The target is an ACT domain-containing protein from Candidatus Lokiarchaeota archaeon.

Target sequence: MMIKQISVFLENTPGILSRFTSVLMKNNINIRAITVAETADFGILRMIVDRIEDCVQILRENNYLVSVTNVLAVDIPDKPGALHDIAEILGEHEINIEYIYSSIAKNEAVIIFRVGEIEKALKILKDKDIKLLGSNEF

Starting binder sequence: MNLAKIFKKLMKDKDNEERFYIVKEAIEIIVDFLSKKLPSEKVKEAVELKEKFDKRVPNKRFSEWDDEDFELMIELFELLFEIVKENEDKF

A model of the two together, with the target as the first chain:
């Protein structure tokens, strides 16, 4: 199954992450996975949350620029080579991996993949019996 | 937010694949915002350019981007810059 990622445009200023996460905290939004990718001028915050429709509305009401993107959450065994196996499967089928990041849960390795052809990637990973998770399963 | 500065940085640092995906994601965010809050003929044009770009690049590795891919990205940035400048009072 595909899950939804929220991507947020953030200016590269001191305290921006604290102010942003304060909005999430005040609205009881739980973060399942988060990463920030940045240039010198701005950053893109990517996250998986428990209440996505509410979160999008809350962020837009607070004047954040956001979009929603489909991504894959893969439950990866905590052992050597597990991530490589997934990357190799996708590479053999010519699926471009744009980026990855991990969940913040400590006891399981859940890797978020953004890929170029997500429907094709989904079918390939399901055919290989790779465990895909819903947004509320981690 | 100054799209012209982002565009100049993008052109200067073509060697950084991560930066290009960050910029591509920024385009996605801005186009989504504009299409929902400021629908217009220019925003519709920007959406169409983004769709054209997205059809060309989804399975290309960064090293496989050709001049047309970069030209589409540049054209999209220029159009977004124009739209943002025209609507500065709404941001």
């Amino acid at each position: 199954m595909m899950i939804k990622q929220i991507s947020v445009f953030l200016e590269n200023t001191p305290g921006i992450l604290s102010r942003f996460t304060s909005v999430l905290m005040k609205n009881n939004i739980n973060i399942r996975a988060i990463t920030v990718a940045e240039t010198a001028d701005f950053g893109i915050l990517r996250m998986i949350v428990d209440r996505i429709e509410d979160c999008v509305q809350i962020l837009r009401e607070n004047n954040y620029l956001v979009s929603v993107t489909n991504v894959l959450a893969v439950d990866i065994p905590d052992k050597p080579g597990a991530l490589h196996d997934i990357a190799e499967i996708l590479g053999e089928h010519e699926i471009n991996i744009e980026y990855i990041y991990s969940s913040i849960a400590k006891n399981e390795a859940v890797i978020i993949f953004r890929v170029g052809e997500i429907e094709k990637a989904l079918k390939i990973l399901k055919d290989k019996d790779i465990k895909l998770l819903g947004s509320n399963e981690f | 937010m100054n799209l012209a500065k982002i565009f100049k940085k993008l052109m200067k640092d073509k060697d950084n694949e991560e930066r290009f995906y960050i910029v591509k994601e920024a385009i996605e965010i801005i186009v989504d915002f504009l299409s929902k809050k400021l629908p217009s003929e220019k925003v519709k044009e920007a959406v169409e350019l983004k769709e054209k770009f997205d059809k060309r690049v989804p399975n290309k590795r960064f090293s496989e981007w050709d001049d047309e891919d970069f030209e589409l990205m540049i054209e999209l940035f220029e159009l977004l810059f124009e739209i943002v400048k025209e609507n500065e009072d709404k941001f």

Every structure and effect described here comes from computational prediction, and none has been measured.

Carrying lysine in place of Met1, tyrosine in place of Glu28 and serine in place of Asp32, the binder forms a weaker predicted interaction than its parent, the starting design. In the parent, Met1 rests on the target's Phe9, while Glu28 and Asp32 form salt bridges with the target's Arg114 and Arg60. The mutant cannot be placed reliably, so its contacts are unknown, but losing both acids may be costly.

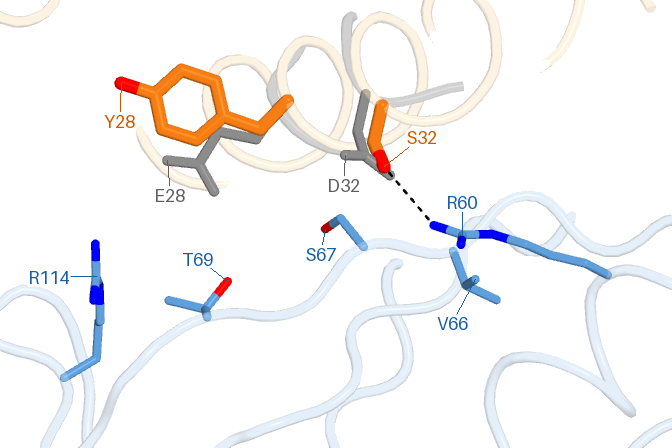
Serine in place of Asp32 and tyrosine in place of Glu28 near the target's Arg60, Ser67 and Arg114, with old side chains gray, new ones orange and target residues blue. The close-ups each come from a single predicted structure, whose polar contacts are dashed; a bond that most other predictions lack is treated as absent in the text.

Judged against the parent, the mutant with serine in place of Asn59 has a firmer predicted hold and becomes the new parent. This loop asparagine hydrogen-bonds to the target's Glu117 and the backbone of its Asn96, whereas serine only grazes Glu117. The contacts do not explain the gain.

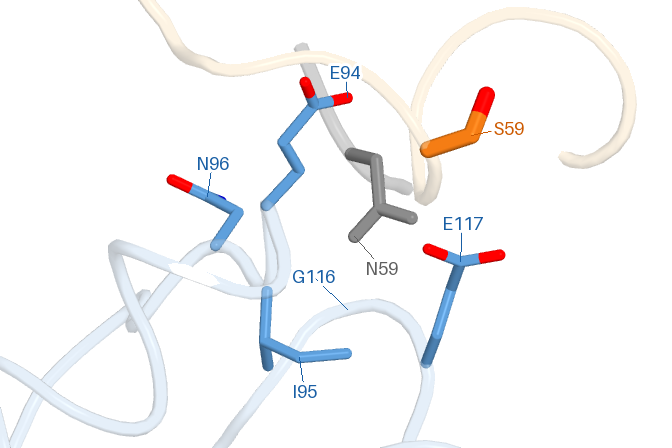
Serine in place of Asn59, near the target's Asn96 and Glu117.

With threonine in place of Ile6, leucine in place of Ile27 and lysine in place of Pro58, the binder is predicted to outperform the parent, and all three mutations are kept. Position 6 gives up contact with the target's Asp41, position 27 has no stable contact either way, and lysine lies against the target's Gly116 as proline did. A positive charge near the target's Glu117 might help, but no mutation can be credited alone.

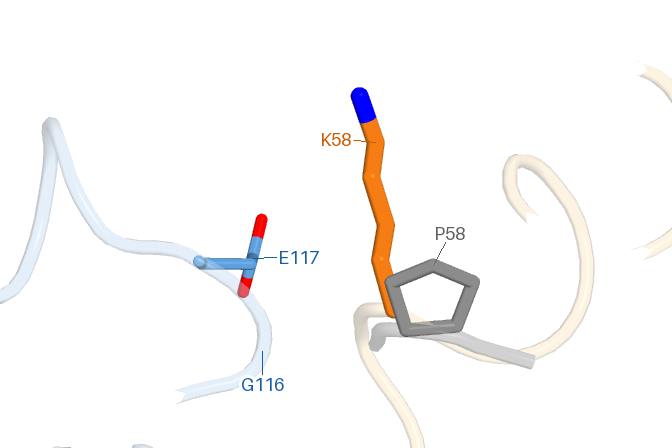
Lysine in place of Pro58, beside the target's Gly116 and Glu117.

Carrying arginine in place of Tyr21, tyrosine in place of Lys36 and asparagine in place of Arg61, the binder forms a far weaker predicted interaction than the parent. Tyr21, on helix 2, hydrogen-bonds to the target's Asn96 and packs against its Glu98; arginine scarcely reaches either. Tyr36 still meets the target's Arg60, and position 61 stays marginal. The binder's Lys24 and Glu25 also lose contacts, suggesting that the tyrosine at 21 helps seat the helix.

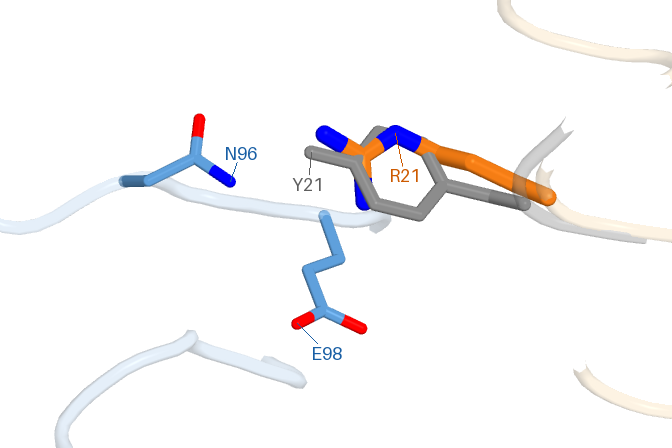
Arginine in place of Tyr21, with the target's Asn96 and Glu98.

Judged against the parent, the mutant with serine in place of Tyr21 and glutamine in place of Lys60 has a much looser predicted hold. No dependable binding arrangement emerges. The binder's Lys60 only brushes the target's Asn96, so the likelier cause is serine, which is too short to stand in for the tyrosine ring and its hydroxyl.

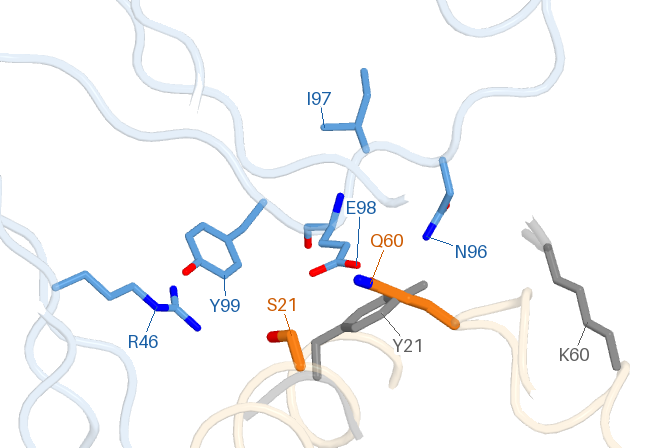
Serine in place of Tyr21 and glutamine in place of Lys60, near the target's Asn96, Glu98 and Tyr99.

With histidine in place of Arg19, methionine in place of Ile29 and asparagine in place of Lys58, the binder is predicted to perform like the parent, which is retained. Methionine covers the same target strand residues as isoleucine (Ser7, Val8, Phe9, Ile44, Leu65 and Val66) and adds Ser67, so this patch seems to accept another nonpolar side chain. Asn58 stays on the target's Gly116, and position 19 loses only a faint contact. New packing by the binder's helix 1 may offset some contacts lost by its Glu25.

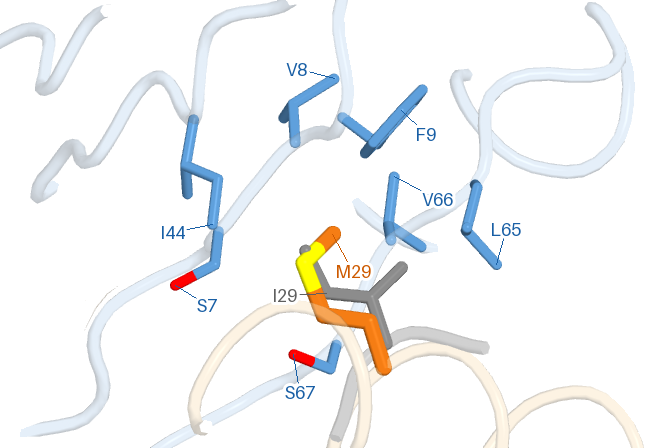
Methionine in place of Ile29, among the target's Ser7, Phe9, Ile44 and Leu65.

Carrying valine in place of Phe7, the binder forms a predicted interaction that matches the parent's, and Phe7 stays. Neither side chain makes lasting contact with the target in this setting, which fits the lack of effect.

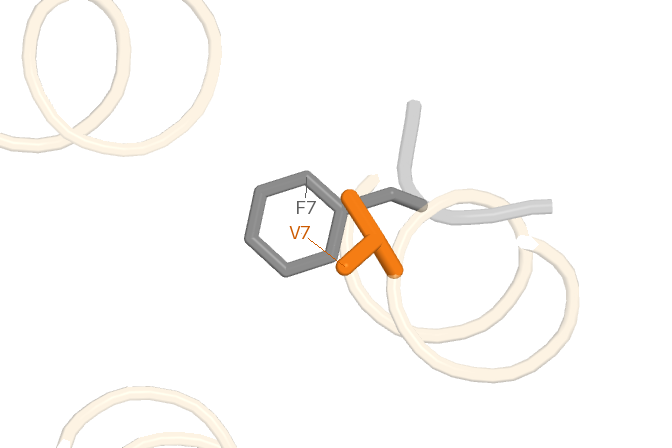
Valine in place of Phe7, with no target residue close enough to show.

Judged against the parent, the mutant with aspartate in place of Glu25 and alanine in place of Glu28 has a looser predicted hold. Glu25, on helix 2, hydrogen-bonds to the target's Gln5, Ser7 and Tyr99 and forms salt bridges with its Arg46 and Arg114. Aspartate, one carbon shorter, keeps only the Arg46 bridge and packing on Ile44. Ala28 removes the other bridge to Arg114. Reach, as well as charge, appears to matter here.

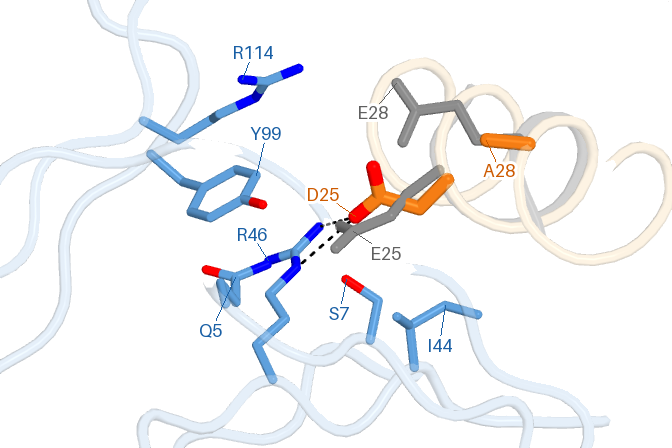
Aspartate in place of Glu25 and alanine in place of Glu28, with the target's Gln5, Ser7, Arg46, Tyr99 and Arg114.

With tyrosine in place of Met1, the binder is predicted to underperform the parent by a wide margin. Methionine lies against the target's Asp41, while tyrosine finds no regular partner. The binder's Asn2 takes up contact with Asp41, and its Glu25 loses the bridge to the target's Arg114. A change at the chain's tip may thus disturb the middle of the interface.

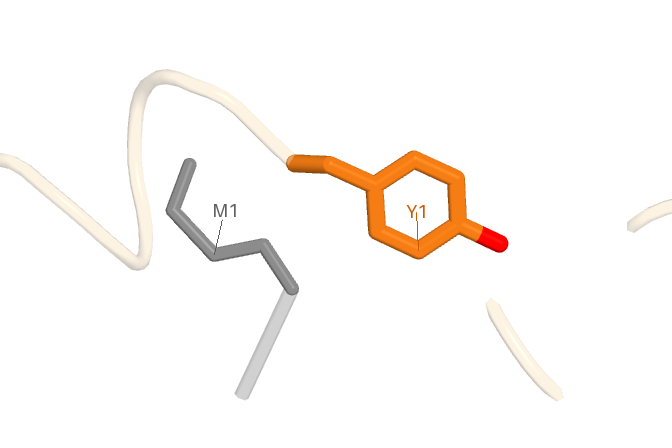
Tyrosine in place of Met1, with the parent overlaid on the mutant's pose and no target residue near enough to show.

Carrying leucine in place of Glu28, leucine in place of Lys58 and glutamate in place of Lys60, the binder forms a much weaker predicted interaction than the parent. Leu28 cannot pair with the target's Arg114, and the binder's Glu25 loses both that arginine and the target's Tyr99. Leu58 only skims the target's Gly116, and Glu60 has no stable partner. Leaving Arg114 without either acid is a plausible cause.

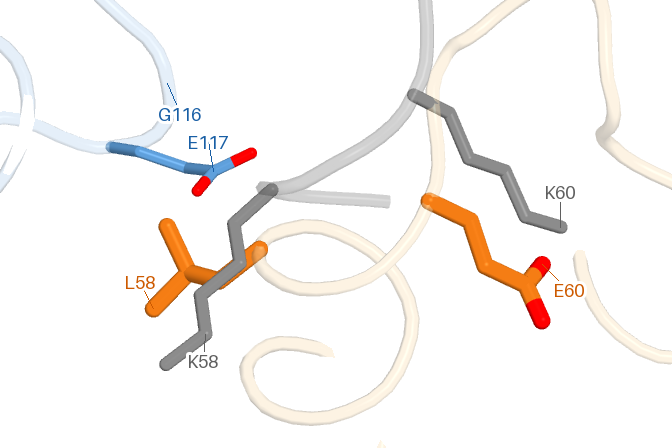
Leucine in place of Lys58 and glutamate in place of Lys60, near the target's Gly116 and Glu117.

Judged against the parent, the mutant with threonine in place of Ile22, arginine in place of Lys24 and aspartate in place of Lys60 has a far looser predicted hold. The smaller, more polar threonine keeps the target's Thr39 and Phe42 but loses Ala37. Arg24 preserves the salt bridge to the target's Glu98, and Asp60 makes no steady contact. The bridge from the binder's Glu25 to Arg114 disappears again. Poorer packing at 22 or the charge reversal at 60 could be responsible.

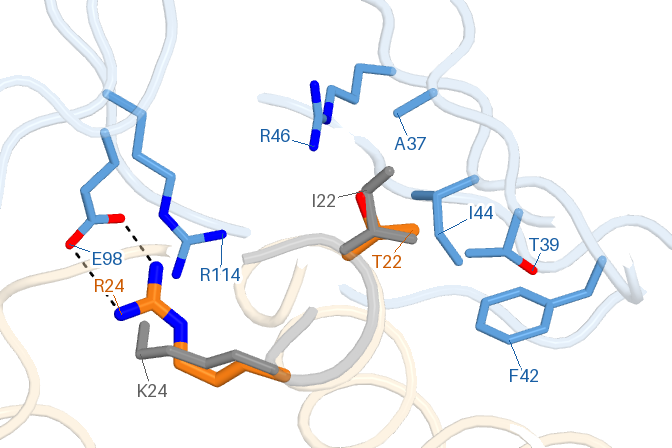
Threonine in place of Ile22 and arginine in place of Lys24, with the target's Ala37, Thr39, Phe42 and Glu98.

With glutamine in place of Lys8, histidine in place of Phe33 and isoleucine in place of Phe77, the binder is predicted to outperform the parent and replaces it. Histidine sits on the target's Leu65 as phenylalanine did, and positions 8 and 77 remain outside the interface. The binder's Met1, Phe7 and Leu10 gain packing on the target's Glu11, Phe9 and Thr39, respectively, so the benefit may come indirectly, from a better seated helix 1.

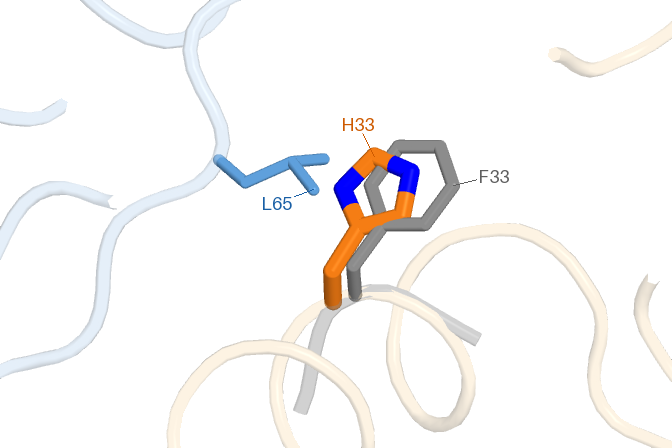
Histidine in place of Phe33, against the target's Leu65.

Carrying valine in place of Leu3, leucine in place of Ile22 and threonine in place of Ser59, the binder forms a far weaker predicted interaction than the parent. Val3 loses a light touch on the target's Phe9, while Thr59 keeps the contact with Glu117. Leu22 trades the target's Thr39 for Glu38 and Ile44, and the binder's Met1, Thr6 and Phe7 each lose a contact. Altered shape at 3 or 22 may unseat helix 1.

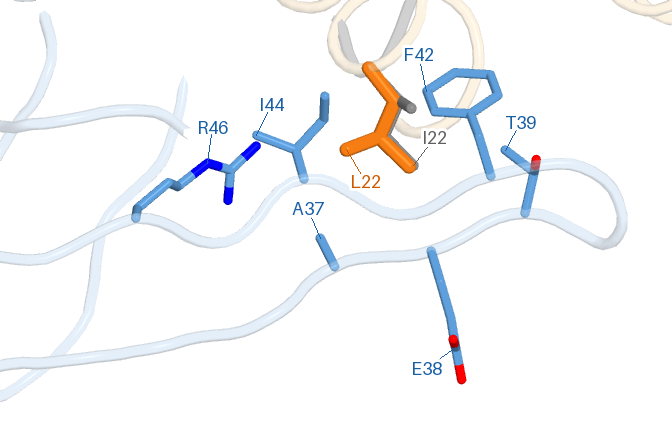
Leucine in place of Ile22, among the target's Ala37, Glu38, Thr39, Phe42 and Ile44.

Judged against the parent, the mutant with alanine in place of Asp13 has a much looser predicted hold. This loop aspartate has no stable target contact, yet without it the binder cannot be positioned with confidence. Aspartates often stabilize turns, so it may support the binder's own shape.

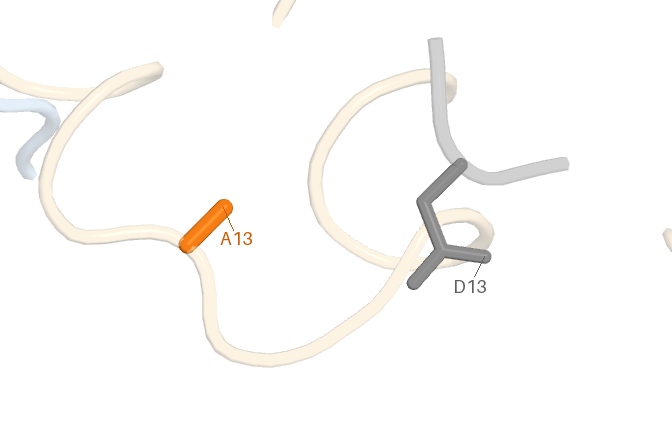
Alanine in place of Asp13, with the mutant overlaid on the parent's pose and no target residue near enough to show.

With phenylalanine in place of Tyr21 and glutamine in place of Glu25, the binder is predicted to fall far short of the parent. Phenylalanine still packs on the target's Glu98 but lacks the hydroxyl that bonds to Asn96. Glutamine hydrogen-bonds to the target's Ser7, Arg46 and Tyr99 but, being neutral, forms neither salt bridge. Preserving shape while losing these polar interactions appears insufficient.

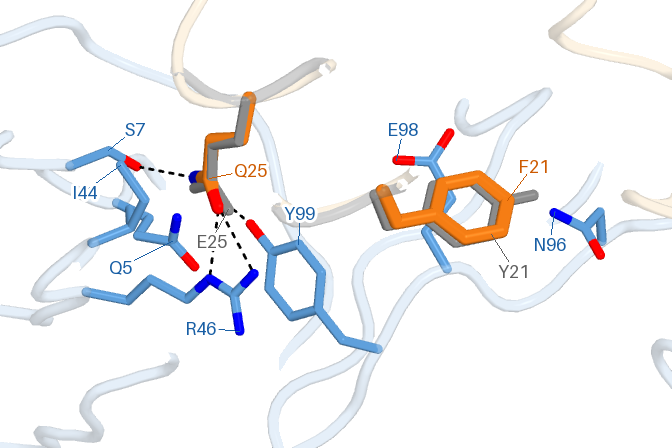
Glutamine in place of Glu25 and phenylalanine in place of Tyr21, with the target's Ser7, Arg46, Asn96, Glu98 and Tyr99.

Carrying leucine in place of Phe20 and phenylalanine in place of Ile74, the binder forms a much weaker predicted interaction than the parent. Neither original residue, on helices 2 and 4, engages the target, and the mutant yields no trustworthy pose. The mutations may upset packing between the binder's own helices.

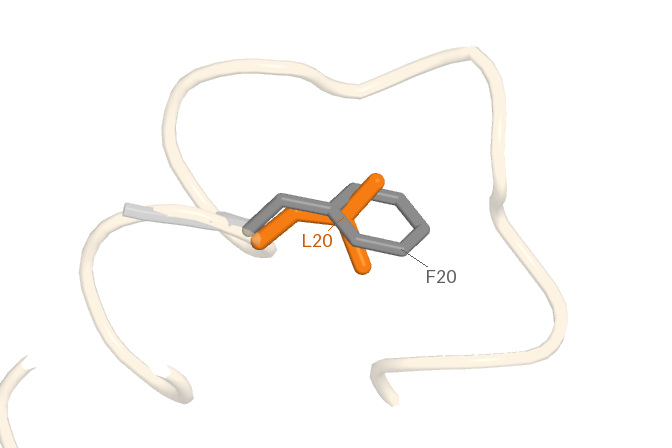
Leucine in place of Phe20, with no target residue close enough to show.

Judged against the parent, the mutant with valine in place of Lys9, asparagine in place of Lys24 and isoleucine in place of Glu25 has a far looser predicted hold. Val9 gains packing on the target's Asp41 and Phe42, but Asn24 loses the bridge to its Glu98. Ile25 touches the target's Ile44 and Arg46 with none of glutamate's hydrogen bonds or salt bridges. The binder shifts on the target, probably because these polar anchors are gone.

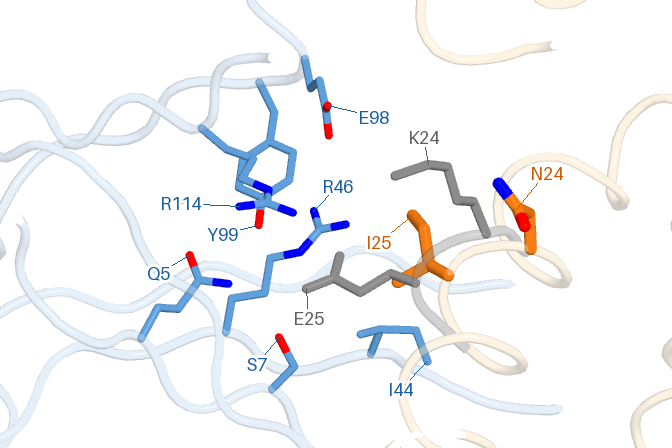
Isoleucine in place of Glu25 and asparagine in place of Lys24, with the target's Arg46, Glu98, Tyr99 and Arg114.

With alanine in place of Asp32 and tyrosine in place of Lys36, the binder is predicted to outperform the parent, and both mutations are kept. Alanine gives up the salt bridge to the target's Arg60 but stays against Ser67. Tyrosine packs on Arg60 without lysine's like charge, and relieving that repulsion may outweigh the lost bridge. In hindsight, Tyr36 probably did not cause the earlier loss alongside Arg21, and an acid at 32 is dispensable here.

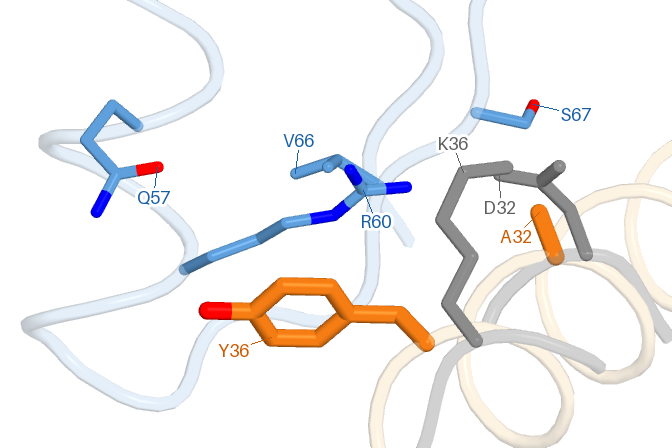
Alanine in place of Asp32 and tyrosine in place of Lys36, beside the target's Arg60 and Ser67.

Carrying threonine in place of Ser59, the binder forms a predicted interaction that matches the parent's, so serine stays. Both small hydroxyl side chains rest on the target's Glu117. This points to Val3 or Leu22 as the source of the earlier loss in the mutant that included Thr59.

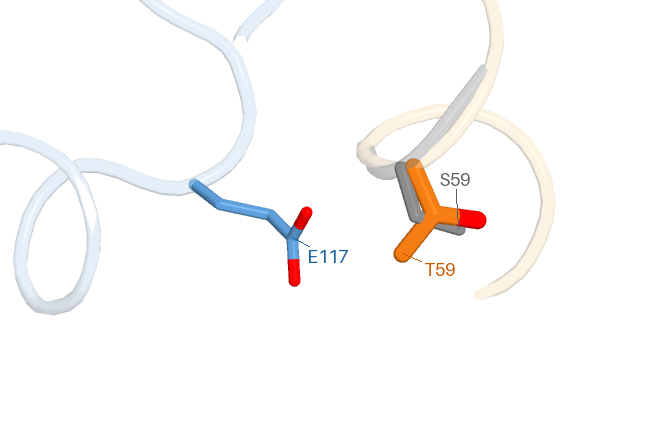
Threonine in place of Ser59, beside the target's Glu117.

The best design overall carries Thr6, Gln8, Leu27, Ala32, His33, Tyr36, Lys58, Ser59 and Ile77. Its interface is modelled with confidence, and it is predicted to bind far better than the starting design.

Final binder sequence: MNLAKTFQKLMKDKDNEERFYIVKEALEIIVAHLSYKLPSEKVKEAVELKEKFDKRVKSKRFSEWDDEDFELMIELIELLFEIVKENEDKF

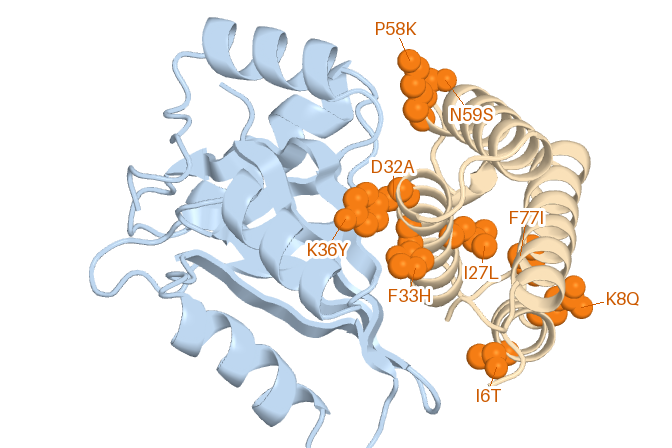
The whole final complex, with the target pale blue, the binder pale orange and the side chains that differ from the start as orange spheres.

The predictions favor a binder whose helix 2 lays a polar network against the target's strands. Glutamate at 25 has the length and charge to join the target's Gln5, Ser7, Tyr99, Arg46 and Arg114. Around it, the favored residues are Glu28 for the target's Arg114, Lys24 for its Glu98, and Tyr21 for its Asn96 and Glu98. Every mutant that replaces Tyr21, Glu25 or Glu28 is predicted to bind more weakly, although each also carries other mutations.

Beside this network, the predictions favor nonpolar packing: isoleucine at 22 against the target's Ala37, Thr39 and Phe42, isoleucine or methionine at 29 over its Phe9, Ile44 and Leu65, and helix 1 seated on its Phe9 and Phe42. At the edges they favor Ala32 with Tyr36 near the target's Arg60, a ring at 33 on its Leu65, and serine or threonine at 59 by its Glu117. They disfavor leaving the target's Arg114 without an acidic partner, putting tyrosine at position 1, and replacing Asp13 with alanine or changing Phe20 and Ile74 together, even though those three binder residues make no stable contact with the target.